User: The target is a putative Zn-dependent protease with an MMP-like domain, from Alphaproteobacteria.

Target sequence: MSAPPADSLRHFGPPPSLGEIEEMGRRAYDALPPAFIARCGPVAIRAEEFADPETLEEMGIEDPFELAGLYRGVPLTERGHDDPVGIDMVFLYRRPILDWWAEEEMEFEDLIRHLIVHEIGHHFGFSDEEMEAIETAAD

Starting minibinder: RELIELIERHGIEILPEEIDGDEYELYVQIRDEEVKRRFIELARREEELVEFLRELFGPDAEIEAEVRDPQRIAARVR

Predicted starting complex, target first:
Amino acid sequence: MSAPPADSLRHFGPPPSLGEIEEMGRRAYDALPPAFIARCGPVAIRAEEFADPETLEEMGIEDPFELAGLYRGVPLTERGHDDPVGIDMVFLYRRPILDWWAEEEMEFEDLIRHLIVHEIGHHFGFSDEEMEAIETAAD
Amino acid sequence: RELIELIERHGIEILPEEIDGDEYELYVQIRDEEVKRRFIELARREEELVEFLRELFGPDAEIEAEVRDPQRIAARVR
Repeated sequence: MSAPPADSLRHFGPPPSLGEIEEMGRRAYDALPPAFIARCGPVAIRAEEFADPETLEEMGIEDPFELAGLYRGVPLTERGHDDPVGIDMVFLYRRPILDWWAEEEMEFEDLIRHLIVHEIGHHFGFSDEEMEAIETAAD
Repeated sequence: RELIELIERHGIEILPEEIDGDEYELYVQIRDEEVKRRFIELARREEELVEFLRELFGPDAEIEAEVRDPQRIAARVR
């Protein structure tokens, strides 16, 4: 059969899986301008259903739906102490992202791209203007 | 009927999340606030909601469902 029409109820498949969200995140990161990627270094992307309770407690968050993404890196002060360099991580939390998607007017993959840019950008001290330019550059 | 037609007319996106083998939460994205109000109104009518869910899960499905949040539907499908 041909591709389903845009108005078909049959295109209502399940939400993206954890693996699909990780793939979306990697694609979004790899599509960013090379200058941005060069400033950030290697970053691993991991998807989980929710942040674990230890993380939520550390952040002072009671409602797990409030945390959609998190950057975990080694602070620069610790990095300068000759410790082995770890790989920074961006966590994407699937259930909070789905809830956010339902409230927003964005396509799901655009929401993932937004999270990737803003979690990484805030960590490396990018301005709001720089992050906005980065989000639109892939166009 | 009316709910199904609303979904099709406005291209309402729905992501059915499987919680357990027979329990689902449906995430519903509606971009127009007037359409959202109409959707909620129709989805609170049990007959409309069940008819839509059978279109999604099959005509032989046994369905117990309710609207929990404005844009989230809980369903048990056997």

Advisor: The structures and binding effects are all computed rather than measured, so they may be mistaken.

User: What does I7A/L56M do to the binder?

Advisor: It is predicted to bind more weakly, so the starting design remains the baseline. Binder I7 and L56, on separate helices, both rest against target F12. Alanine may cover that ring too little, but the variant has no reliable placement to show this.

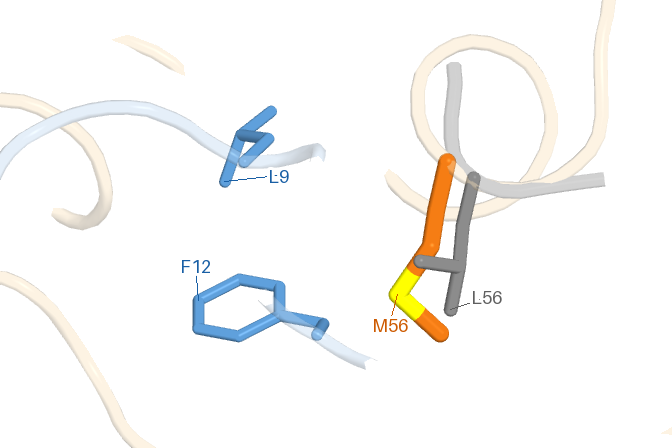
L56M overlaid on the earlier pose near target L9 and F12, with the old side chain gray, the new one orange and target residues blue. Each close-up shows one of several predicted models, with close polar atoms joined by dashes; the text goes by what most predictions agree on, which may be fewer bonds.

User: And I7V/E17D?

Advisor: This design is predicted to bind much more tightly and becomes the baseline. On the first strand, D17 keeps the salt bridge to target R94 and the contact with P15, while binder I19 takes over packing against target R95. V7 only grazes target L9 and F12. The shorter side chains may let the binder settle better, though neither is tested alone.

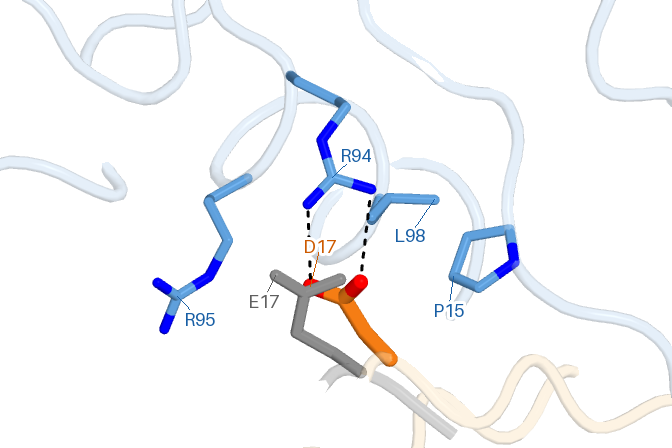
E17D beside target P15, R94 and R95.

User: What about D17W/Y27W/Q29V?

Advisor: Predicted binding is much weaker, with no dependable pose. In the baseline, binder D17 pairs with target R94, binder Y27 lies against target L98, D99 and W101, and binder Q29 hydrogen-bonds to the target backbone at W101, E104 and M106. Tryptophan cannot replace the charge, nor valine those bonds.

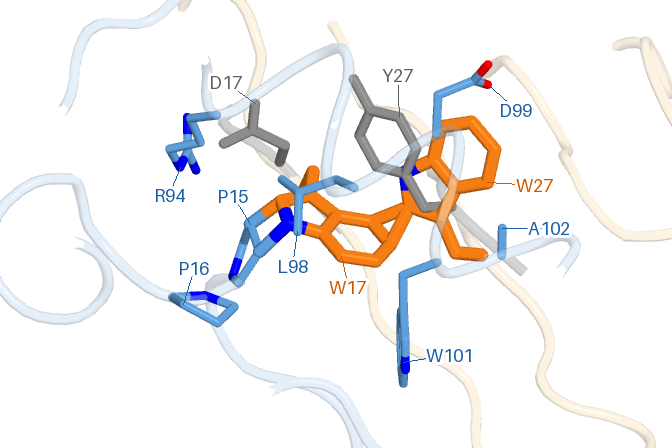
D17W and Y27W near target P15, R94, L98 and W101.

User: How does P16A/F52R fare?

Advisor: It is predicted to bind far more weakly, and its placement is uncertain. Binder P16 sits against target F12 and G13, whereas F52, in the binder's third helix, has no steady target contact. Arginine there might disturb the binder's own packing.

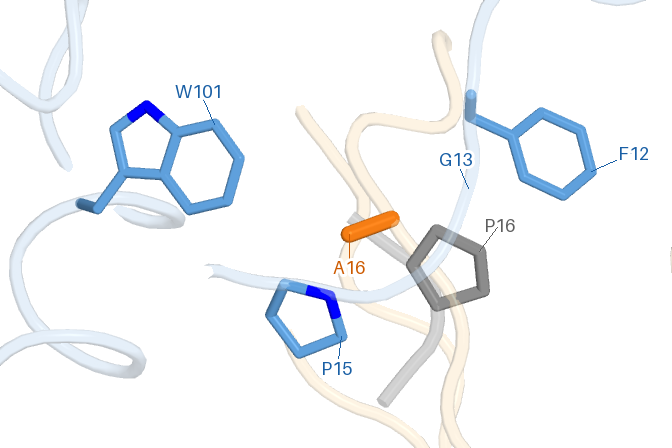
P16A beside target F12, G13 and P15.

User: What happens with D32P/E55D/L56V?

Advisor: Much weaker binding is predicted, without a settled pose. Binder loop residue D32 has no steady partner, and E55 and L56 only brush the target around R10, so contacts explain little. Aspartate and valine may destabilize the third helix.

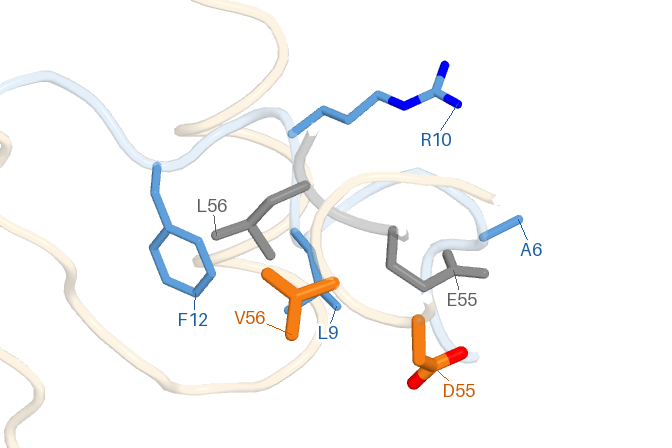
L56V and E55D overlaid on the earlier pose near target L9, R10 and F12.

User: And I4N/R31M/L56K?

Advisor: This variant is expected to bind far more weakly and cannot be placed reliably. Binder R31 reaches from a loop to lie against target E105 and pair with E107, a salt bridge methionine cannot make. The other substitutions put polar groups at hydrophobic helix positions, which may also hurt.

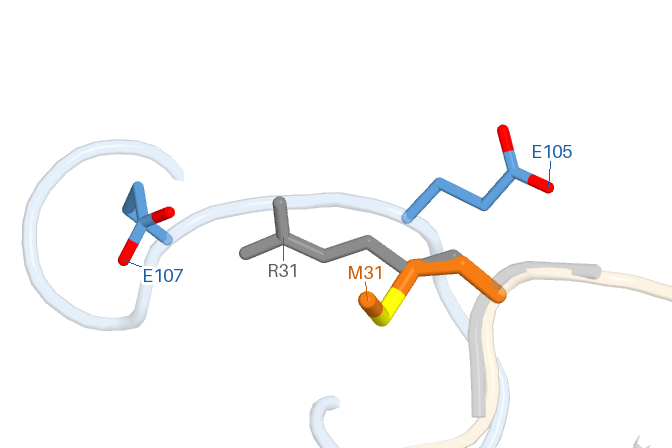
R31M overlaid on the earlier pose near target E105 and E107.

User: What does V28P/Q29R do?

Advisor: It is predicted to bind much more weakly. Binder R29 keeps glutamine's hydrogen bonds to the target backbone, but binder I14 and P16 lose their packing on target F12. Proline, lacking a backbone NH, may distort the second strand and its neighbor.

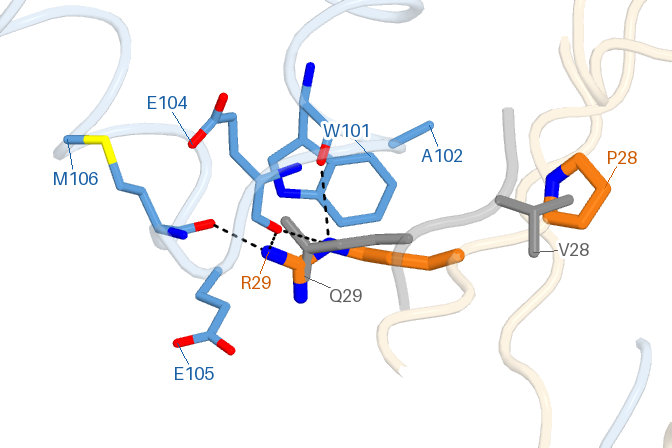
Q29R and V28P beside target W101, A102, E104 and M106.

User: What about E25W/R31N/P59R?

Advisor: Modelled binding is far weaker, and no trustworthy pose emerges. The step removes the charges that pair binder E25 with target R95 and binder R31 with target E107, a plausible cost. Binder P59, in a loop, has no steady target contact.

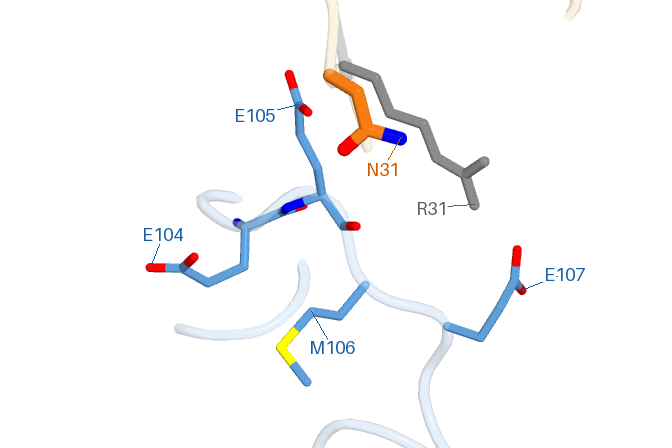
R31N overlaid on the earlier pose near target E105 and E107.

User: And Y27I/K36N?

Advisor: The prediction is much weaker binding, with the pose unresolved. Isoleucine lacks both the ring that binder Y27 lays against the target helix and the hydroxyl that can bond to target R95. Binder K36 only skims target E103, making Y27I the likelier cause.

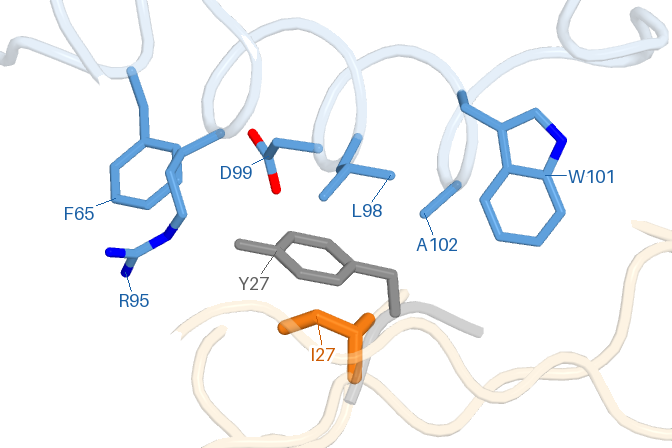
Y27I overlaid on the earlier pose near target R95, L98, D99 and W101.

User: How does I4V/L15D/Y27R do?

Advisor: It is predicted to bind far more weakly, with no clear placement. Binder L15 covers target P15 and W101, and binder Y27 also meets that tryptophan. Charged replacements probably suit this largely hydrophobic patch poorly.

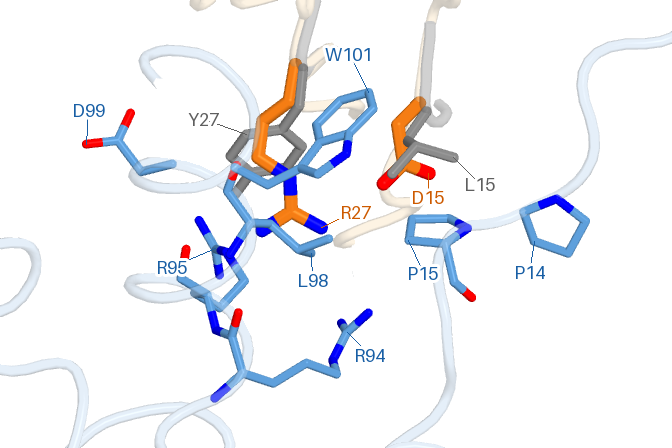
Y27R and L15D overlaid on the earlier pose near target P15, L98 and W101.

User: What comes of P16I/E25K/Q29I?

Advisor: Weaker binding is predicted, and the pose shifts. Binder I16 gains a backbone hydrogen bond with target G13, but binder I29 loses glutamine's bonds. Binder K25 pairs with target D99 while facing the like charge of R95. These costs may outweigh the gains.

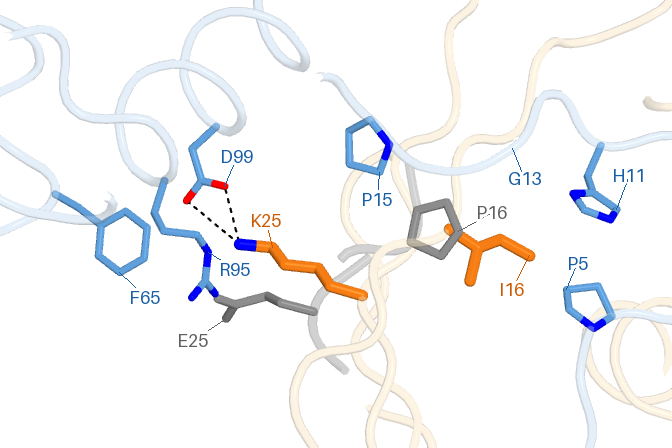
P16I and E25K near target H11, G13, R95 and D99.

User: And I4S/Y27A/D32K?

Advisor: This one is computed to bind much more weakly and lacks a reliable pose. Binder I4 and D32 have little target contact to lose, so suspicion falls on removing the Y27 ring, though the step does not isolate it.

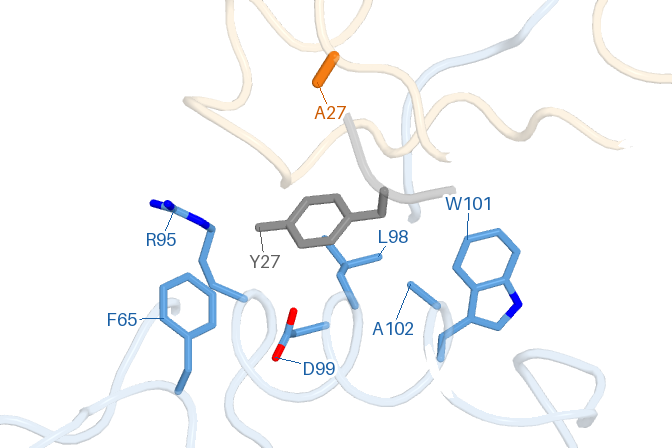
Y27A overlaid on the earlier pose near target L98, D99 and W101.

User: What about I12G/E13Q/P16I?

Advisor: It is predicted to bind more tightly, and all three substitutions join the baseline. Binder G12, in a loop, gains a backbone hydrogen bond to target H11, and binder Q13 stays against target W101. Binder I16 trades proline's packing for a backbone bond with target G13, plausibly through its newly available NH. That bond also appears in P16I/E25K/Q29I, so it does not guarantee improvement.

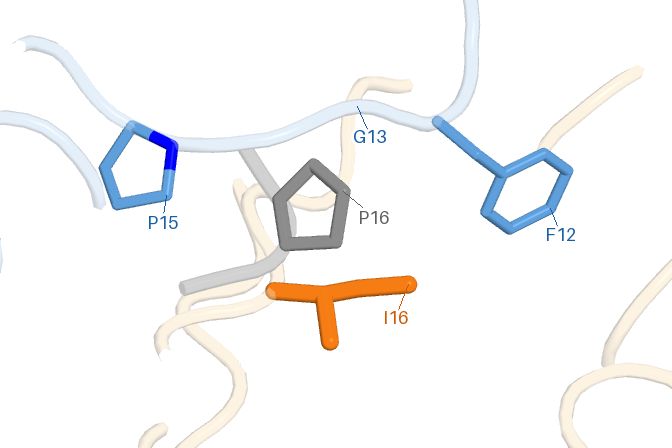
P16I beside target F12, G13 and P15.

User: How does Q13I/L56I compare?

Advisor: Predicted binding is about the same, so the baseline stays. Binder I13 still meets target W101, and binder I56 meets target F12, as their predecessors do. Binder V7 and E8 lose contacts around target H11 with no evident net cost.

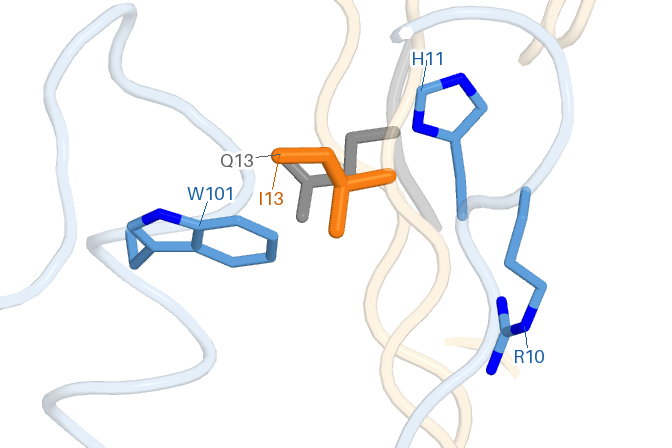
Q13I near target R10, H11 and W101.

User: And E8R/I16R/Q29N?

Advisor: The variant is predicted to bind much more weakly. Binder R16 keeps the backbone bond with target G13, but the shorter binder N29 no longer bonds to target M106. Binder residue 8 moves from target H11 to L9, and binder V7 and F52 come off target F12. Any of these losses could contribute.

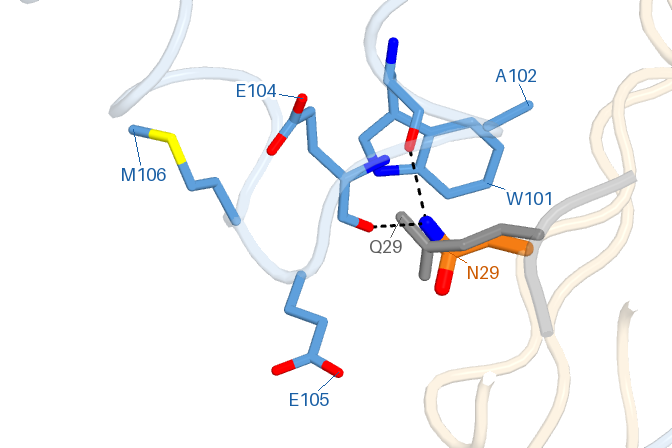
Q29N beside target W101, E104 and M106.

User: What does Q13M/Q29K/L56Y do?

Advisor: Tighter binding is predicted, making this the baseline. Binder M13 touches target H11 as well as W101. Binder K29 preserves the bonds to the target backbone at W101, E104 and M106 and adds packing on E105, while binder Y56 stays against target F12. Lysine's reach and charge probably suit those carbonyls in an acidic loop, although no single substitution can be credited.

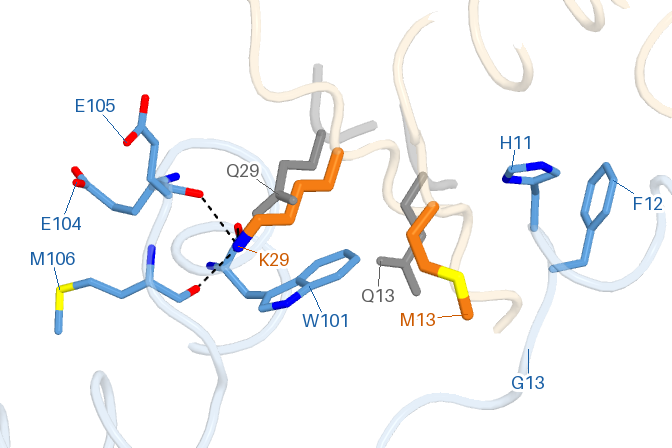
Q29K and Q13M near target H11, W101, E104 and M106.

User: What about M13L/V28W/K36M?

Advisor: It is expected to bind far more weakly, with no convincing pose. In the second helix, binder K36 hydrogen-bonds to the backbone of target A102, which methionine's side chain cannot do. Leucine may span target H11 and W101 less well, and tryptophan may crowd the binder's second strand.

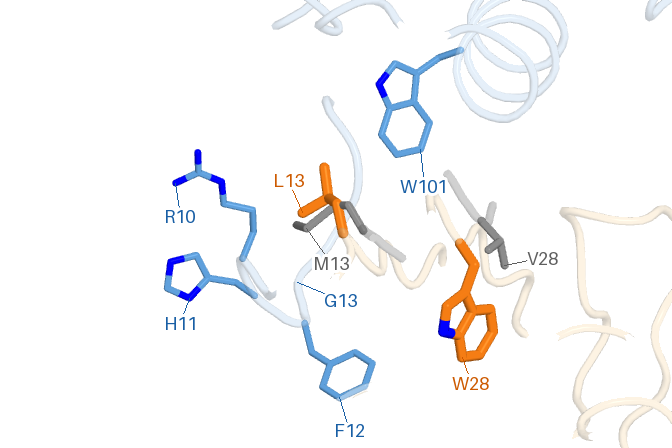
M13L and V28W with target H11, F12 and W101.

User: And E8Y/I14V/E25Y?

Advisor: This design is predicted to bind more weakly. Binder V14 retains the backbone bonds to target H11 and G13, and binder Y8 adds contact with target H11. However, binder Y25 gives up the salt bridge to target R95, and binder I4 and E55 lose hold of target S8, which may explain the decline.

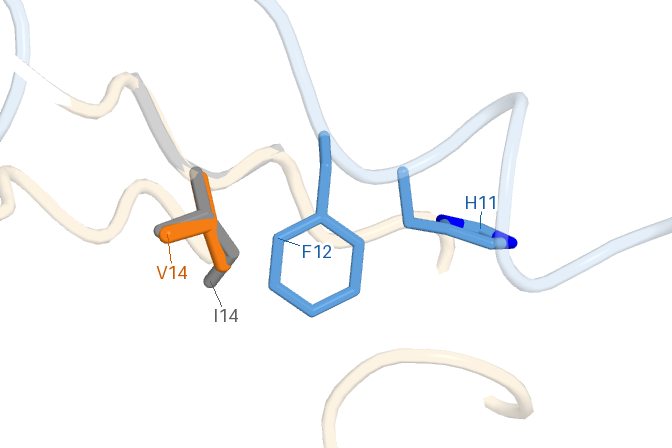
I14V beside target H11 and F12.

User: Which design is best overall, and what does this target want?

Advisor: The best carries I7V/I12G/E13M/P16I/E17D/Q29K/L56Y and is predicted to bind much more tightly than the start.

Its sequence: RELIELVERHGGMILIDEIDGDEYELYVKIRDEEVKRRFIELARREEELVEFLREYFGPDAEIEAEVRDPQRIAARVR

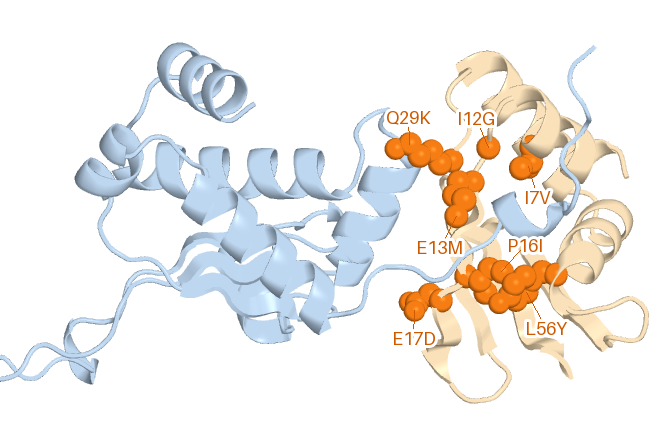
The final complex, with the target pale blue, the binder pale orange and side chains that differ from the start as orange spheres.

The predictions favor a binder whose first strand pairs with the target backbone at H11 and G13, through binder positions 14 and 16, with glycine at 12 and isoleucine replacing proline at 16. Hydrophobic binder residues I4, I14, I16, F52 and Y56 surround target F12, while binder M13, L15 and Y27 cover target W101. Binder position 13 tolerates several side chains, and position 29 appears to need a long hydrogen-bond donor such as lysine or glutamine.

Around this center, the favored design sets acidic binder residues 17 and 25 against target R94 and R95, binder R72 against target D99, and binder K36 against the backbone of target A102. Because substitutions always come in groups, the cautions are inferences: the predictions favor keeping binder Y27, R31 and those charge pairs, and avoiding charge at 15, proline or great bulk at 28, and short or nonpolar side chains at 29.